# Fitting a Minibinder to a DUF3298 Domain-Containing Protein

A tryptophan projected from one helix of the target, a DUF3298 domain-containing protein, offering a partner both a broad aromatic face and a ring NH that can donate a hydrogen bond. A helical minibinder of 68 residues was modelled against the surface around it. Every structure and binding outcome described here came from computational prediction, and none was measured.

Target sequence: MRNLEFEIHPFDQAFYIESLLKKTHSVLNDAKSLNKFWMKRNYHCKNDDMILDLFENIILNAGGVSRFFWPSSKKVHYKIRGKKLREVYEINDSNVLKNRDMRNHIEHFDEKLDDFLKEFSTWKVTRKYVGPLTFVDDNRTFFRAYFYDKDIFKIFNVEYEMEPIIAEIRRIHEILLQQQKNGSRF

Starting binder sequence: MSEEEKEVAENYRPIFDEVAEHLDPEGRKQLEEIFEEFIKEILSSLDDPDMNVFGLMARYFRKFFERQ

Modelled complex:
Amino acid sequence: MRNLEFEIHPFDQAFYIESLLKKTHSVLNDAKSLNKFWMKRNYHCKNDDMILDLFENIILNAGGVSRFFWPSSKKVHYKIRGKKLREVYEINDSNVLKNRDMRNHIEHFDEKLDDFLKEFSTWKVTRKYVGPLTFVDDNRTFFRAYFYDKDIFKIFNVEYEMEPIIAEIRRIHEILLQQQKNGSRF
Amino acid sequence: MSEEEKEVAENYRPIFDEVAEHLDPEGRKQLEEIFEEFIKEILSSLDDPDMNVFGLMARYFRKFFERQ
Repeated sequence: MRNLEFEIHPFDQAFYIESLLKKTHSVLNDAKSLNKFWMKRNYHCKNDDMILDLFENIILNAGGVSRFFWPSSKKVHYKIRGKKLREVYEINDSNVLKNRDMRNHIEHFDEKLDDFLKEFSTWKVTRKYVGPLTFVDDNRTFFRAYFYDKDIFKIFNVEYEMEPIIAEIRRIHEILLQQQKNGSRF
Repeated sequence: MSEEEKEVAENYRPIFDEVAEHLDPEGRKQLEEIFEEFIKEILSSLDDPDMNVFGLMARYFRKFFERQ
């Protein structure tokens, strides 16, 4: 195993760059697809599943990027890799991608659904919604929603402000593209 | 509005109309002003493949609601 205490080996750097590029590229492509849905808003309510699926996929891939910087395992090797990568991409602890719910989205979906449903009995629940939050009744909640007057994507009881997440992914993506052009090295 | 502005506005009008349904006539007039500003910014960025339309739209709705 290569020694990670000081530097990530140049050969290994290419693999991290390629893996991160795949995820950041997917986020940005989904954002472009969402722009197309807004341009076709005459079918807005008919397209709610597609819009919400794209937002959820953005969270999935942004969570995947987040795990490279803040691994879930406590093993020293993974923590050192996370720290080294955060240094490369100029990421600190106030970064929007430091979000545990986002990193854990897939692995705990069943438990999050269970917990959400336990609260169901005290609220009016809508399974999916794309629309303004400002006029929604105080006692209504949503399983999956995008509130376009707030730029908030909600799934279960977790809310994500989307613009800061996409902006940070774009920043990292541009660094990754430069690294790829320069021989896939940090 | 120019012909290009009218064409682009048609694409976004239904979303703004959805918000307008909750407003009195003065609110609708103020929302129309915000809509015109939004369309102008969309047009200035029409060729930008990295445009974040949903973030931009949320910022214009925030501007509208803060004026209330």

The tryptophan was target W38, and binder residues Y12 and I15 in helix 1 and V53, F54 and M57 in helix 3 surrounded it. Both helices also reached target Y148 and F135, while the binder loop before helix 3 met target N35 and R170. Each mutant was made from, and compared with, the best design so far, called the template.

## Helix 1 and the surroundings of target W38

The first mutant, P14E+N52V, left computed binding about where it was. In helix 1, binder P14 had no consistent partner, whereas the longer glutamate reached target N42. Loop position 52 only grazed the target as either asparagine or valine. A salt bridge also appeared between binder E18 and target R41, but exposed charge pairs compete with water and may be worth little. Neither change was kept.

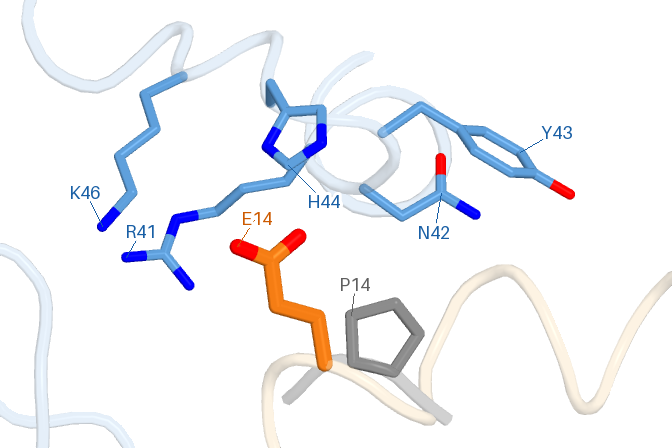
The binder change P14E near target R41, N42, Y43 and H44, with the old side chain gray, the new one orange and target residues blue. Throughout, dashed lines are the polar contacts of just the one model drawn; the description keeps to bonds found in a majority of the models.

With Y12L, the modelled interaction got stronger, and this mutant became the template. Leucine lay against target W38, as tyrosine had. The differences arose elsewhere: binder N11 gained a hydrogen bond to the backbone of target M39 and contact with target R41, which also formed a salt bridge with binder E7. Binder F54 lost touch with target I166. The smaller side chain may have let helix 1 settle more favorably.

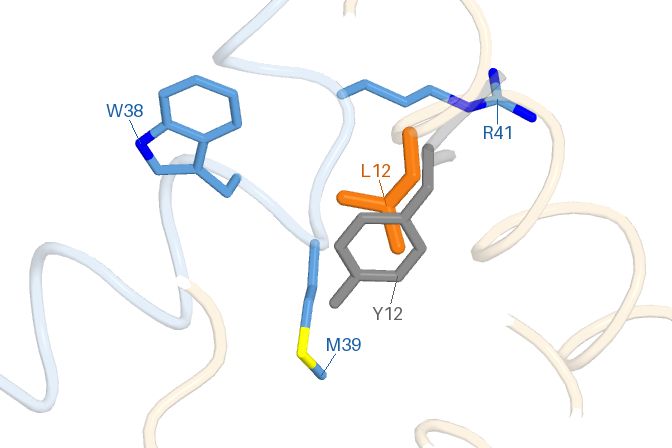
The binder change Y12L beside target W38, M39 and R41.

H22I+F54W was far inferior by the score and was discarded. Position 22 in helix 1 touched target F135 before and after. In helix 3, binder F54 occupied a hydrophobic pocket lined by target L34, W38, F55 and Y146, and tryptophan added target A31, N35 and I166 to those neighbors. A larger ring can touch more residues while crowding them, although either change could have caused the loss.

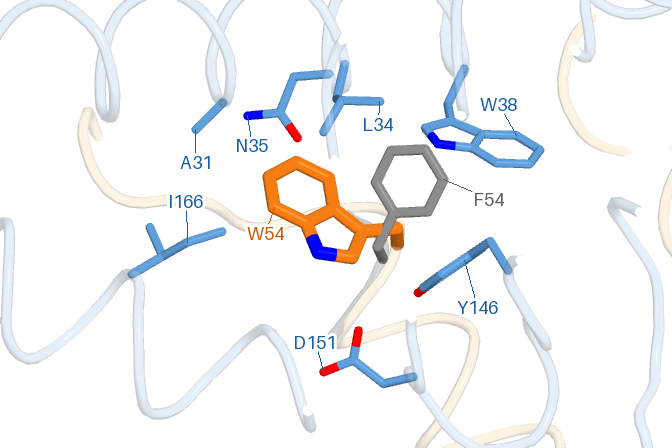
The binder change F54W among target A31, L34, N35, W38, Y146 and I166.

L12Y+P14S made no clear difference to computed binding, so the template stood. The restored tyrosine touched target W38 and M39, and position 14 exchanged target H44 for N42. Target R41 switched its salt bridge from binder E7 to E18, and binder M51 and V53 lost contact with target M39. Either serine offset the return of tyrosine, or the advantage of leucine was less secure than it had seemed.

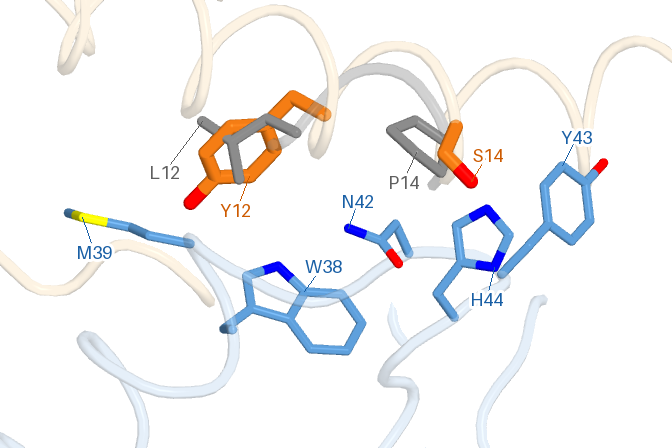
The binder changes L12Y+P14S with target W38, M39, N42, Y43 and H44.

The single change N11Y sent computed binding sharply down. In the template, this helix 1 asparagine made hydrogen bonds to target H44 and to the backbone of target M39 and K40. Tyrosine still rested on the latter two residues but made none of those bonds, and the salt bridge from binder E7 to target R41 disappeared. A short amide, able both to donate and to accept hydrogen bonds, apparently suited the end of this target helix much better than a long ring. N11 was retained.

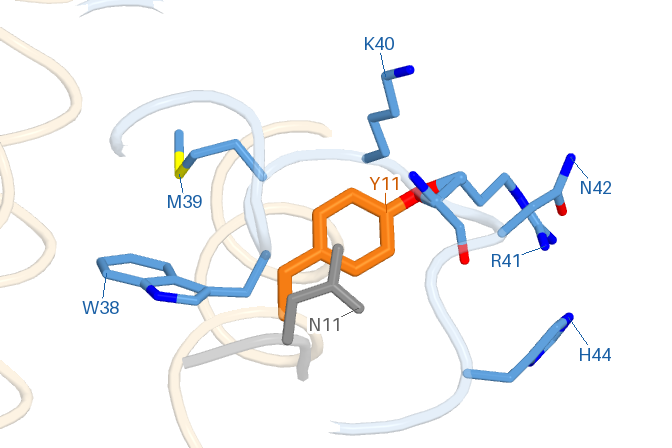
The binder change N11Y near target M39, K40, R41 and H44.

L12F weakened the modelled interaction. Phenylalanine reached target M39 as well as W38, and binder N11 gained a hydrogen bond to the backbone of target W38. However, N11 lost its packing against target M39 and R41, and binder M51 also parted from M39. The rigid ring may have won its contacts at its neighbors' expense. Leucine stayed.

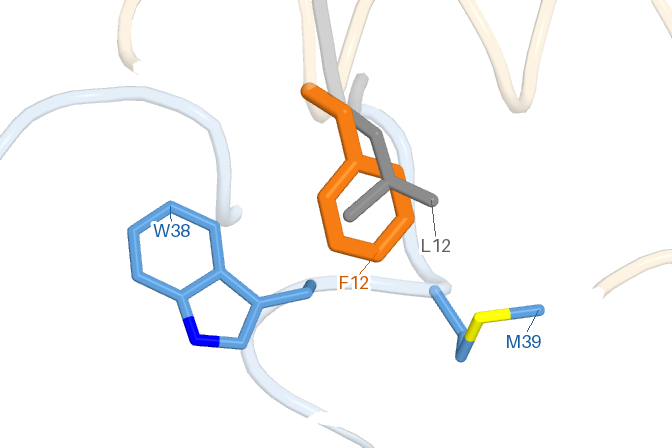
The binder change L12F against target W38 and M39.

## The surface around target Y148 and the binder loop

Computed binding went up with I15P+M51L, and both changes entered the template. In helix 1, proline kept the contacts that isoleucine had made with target W38 and Y148, including a hydrogen bond from the binder backbone to Y148, but lost target Y43. In the loop, L51 preserved the backbone hydrogen bond to target N35, while binder L46 took over contact with target M39. Proline often bends a helix and might have adjusted the fit, but the contacts did not explain the gain or assign it to either change.

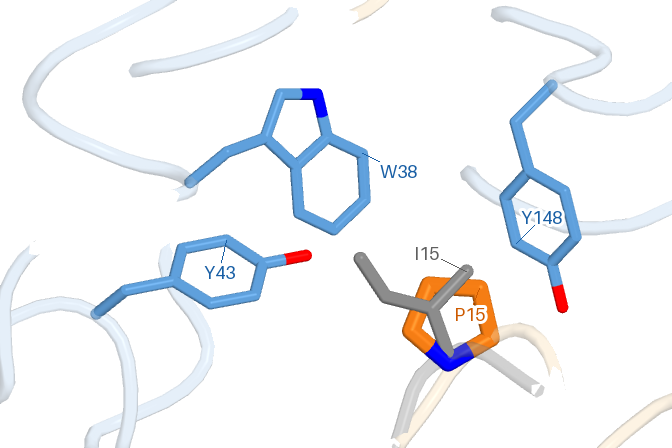
The binder change I15P beside target W38, Y43 and Y148.

E18K+F61I proved inferior by the score and was dropped. Binder E18 in helix 1 had made a hydrogen bond to target Y148; lysine instead bonded to the backbone of target V130 and leaned on target P132. In helix 3, isoleucine touched target Y148 and D149, as F61 had. Binder N11 lost its bond to the backbone of target K40. Removing a carboxylate and an aromatic ring could have loosened the hold on Y148, though their effects were not separated.

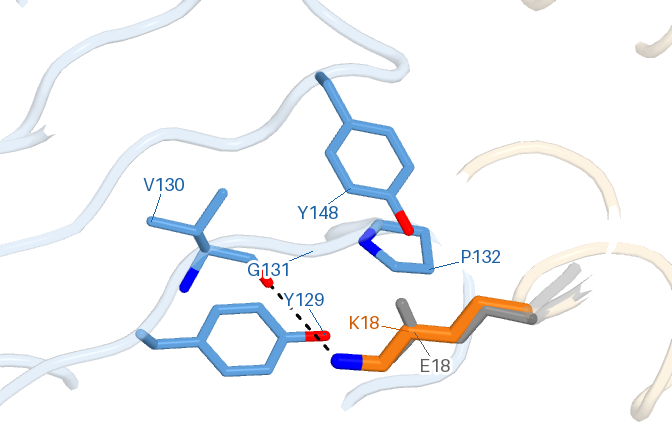
The binder change E18K near target V130, P132 and Y148.

After D50A, the modelled interaction was essentially as strong as before. This loop aspartate had formed a salt bridge with target R170, and alanine kept the contact without the charge. Binder N11 also regained contact with target R41. The bridge therefore seemed dispensable, perhaps because its attraction barely repaid the cost of displacing water. The template kept D50.

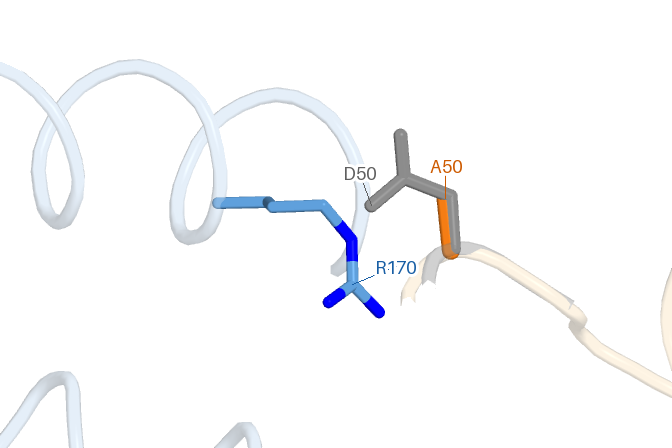
The binder change D50A next to target R170.

E7R+E18Y came out about level by the score and was not carried forward. Near the start of helix 1, E7 had no lasting contact in this template, and arginine only brushed target M39. Tyrosine at position 18 traded the hydrogen bond to target Y148 for packing against target P132. Hydrogen bonds from binder P15 to target Y148 and from binder N11 to target K40 were also lost. Aromatic rings often sit well on proline, which may have compensated.

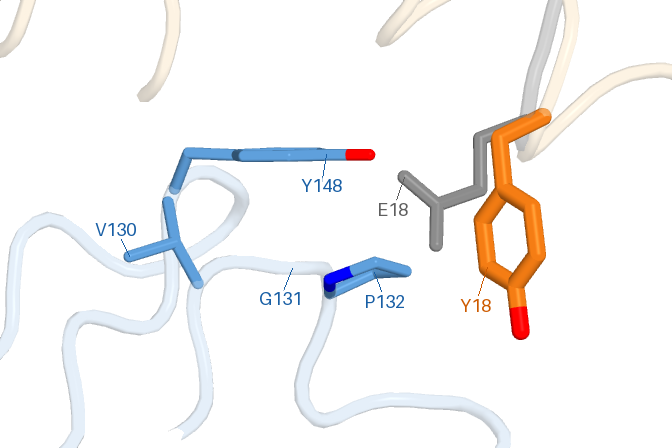
The binder change E18Y with target V130, G131, P132 and Y148.

## The edge at target F135

H22I, made alone, lowered computed binding, so histidine remained. Both side chains lay against target F135, and the contacts offered no explanation. A flat imidazole may meet a phenyl ring better than a branched aliphatic group does. The result suggested that H22I had contributed to the loss with H22I+F54W, although the template had since changed.

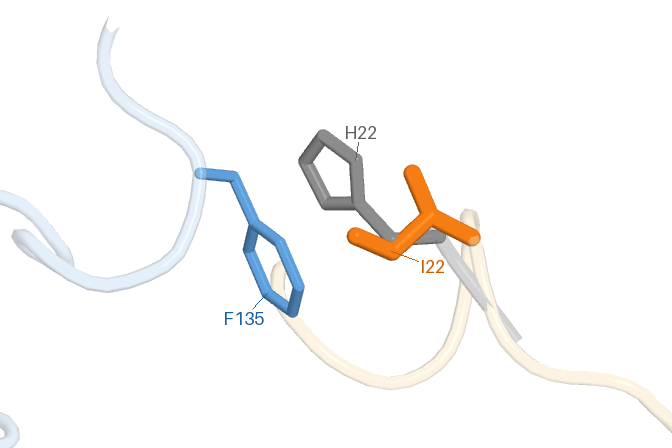
The binder change H22I against target F135.

## Helix 3 and the approach to target E163

The modelled interaction got weaker with L12M+N52R, and the template was unchanged. Methionine preserved the contacts of binder L12 with target W38 and M39. In the loop, where N52 had only skimmed the surface, arginine lay along target E163, I166 and A167 and formed a salt bridge with E163. Binder R59 lost its own bridge to that glutamate, and the new positive charge sat near target R170. Repulsion was thus plausible, but methionine could also have mattered, since binder N11 lost its bond to target K40 and binder L46 left target M39.

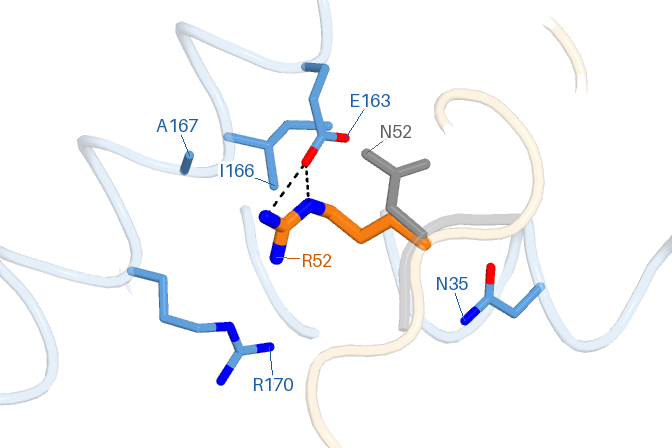
The binder change N52R among target N35, E163, I166, A167 and R170.

G55A+R59K, both in helix 3, had no appreciable effect on computed binding. Glycine had scarcely reached target D151 and E163, whereas the alanine methyl group rested on E163. Lysine did not maintain the salt bridge from position 59 to that residue, despite having the same charge as arginine. A small gain may have cancelled a small loss, or neither change mattered much. The pair was set aside.

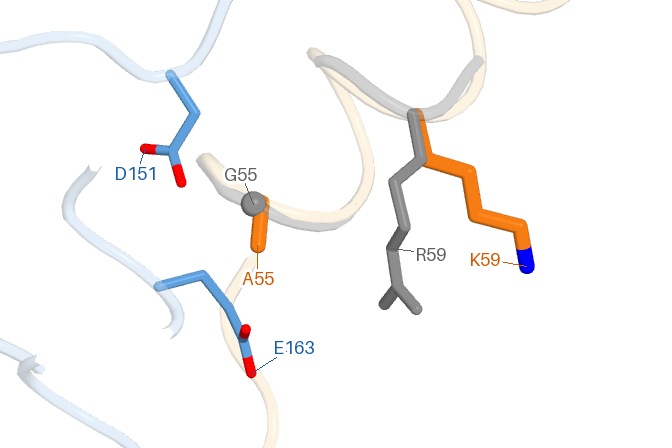
The binder changes G55A+R59K near target D151 and E163.

With G55N+A58N, the modelled interaction became much weaker, and the mutant was rejected. Binder N55 touched target E163, while N58 kept alanine's contacts with target K150 and D151 and added a hydrogen bond to the K150 backbone. Other polar contacts appeared, including a salt bridge from binder R62 to target E161, but binder R59 lost target E163 and binder L46 lost target M39. These exchanges did not account for so large a fall. Asparagine favors helices less than alanine does, and two amides may have been costly to accommodate on this face of helix 3.

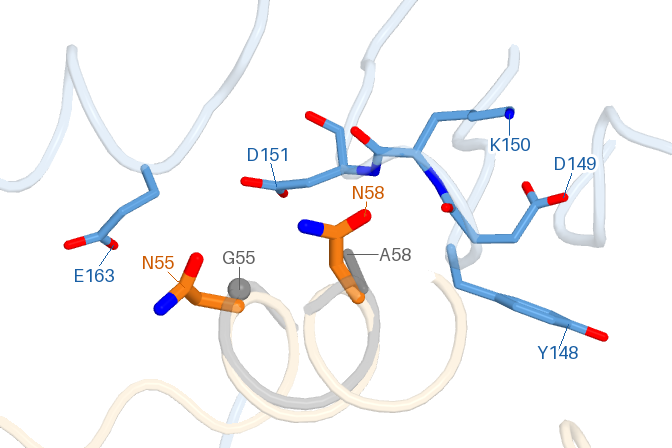
The binder changes G55N+A58N beside target D149, K150, D151 and E163.

F54S+G55A was superior by the score and became the template. Serine gave up the packing of F54 against target L34, W38, I51, F55 and Y146 and instead made a hydrogen bond to W38, presumably through the indole NH. Binder A55 again rested on target E163. Binder P14 gained contact with target H44, while N11 lost its bond to target K40. The earlier level result for G55A+R59K hinted that serine mattered, but lysine could have masked a benefit of alanine, so the gain belonged to the pair.

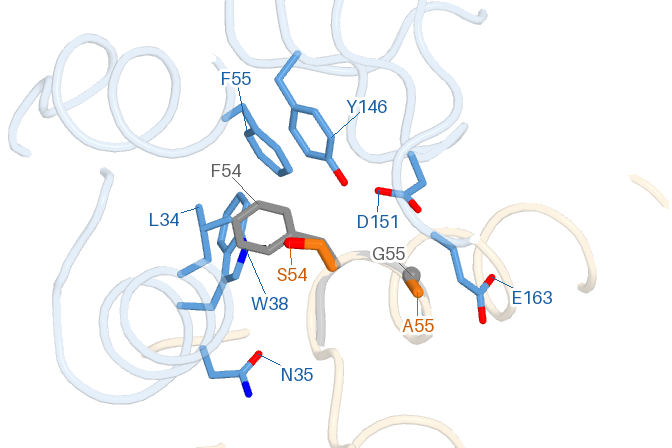
The binder changes F54S+G55A with target L34, W38, F55, Y146 and E163.

## The interface as a whole

The best design carried Y12L+I15P+M51L+F54S+G55A. It was far superior to the starting binder by the score, and its interface was predicted with confidence.

Final binder sequence: MSEEEKEVAENLRPPFDEVAEHLDPEGRKQLEEIFEEFIKEILSSLDDPDLNVSALMARYFRKFFERQ

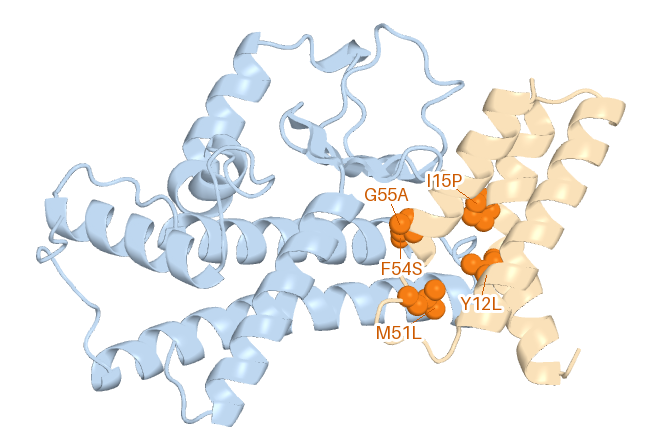
The whole final complex, with the target pale blue, the binder pale orange and side chains that differ from the start as orange spheres.

The predictions favored a binder that surrounded target W38 with nonaromatic hydrophobic side chains, namely L12, P15, V53 and M57, together with a small hydroxyl at position 54 paired with alanine at 55. They favored a short amide at binder position 11 to meet the backbone of target M39, and histidine over isoleucine at 22 against target F135. The best model also retained binder E18 and F61 beside target Y148, a small A58 against target K150 and D151, and backbone hydrogen bonds from binder positions 51 and 53 to target N35. Binder positions 7, 14 and 50 appeared more tolerant.

The predictions disfavored tyrosine at binder position 11 and phenylalanine at 12. On the less certain evidence of paired changes, they also argued against tryptophan at 54, arginine at 52 near target R170, lysine at 18 with isoleucine at 61, and asparagines at both 55 and 58. Larger side chains that merely added contacts did not raise computed binding on this surface.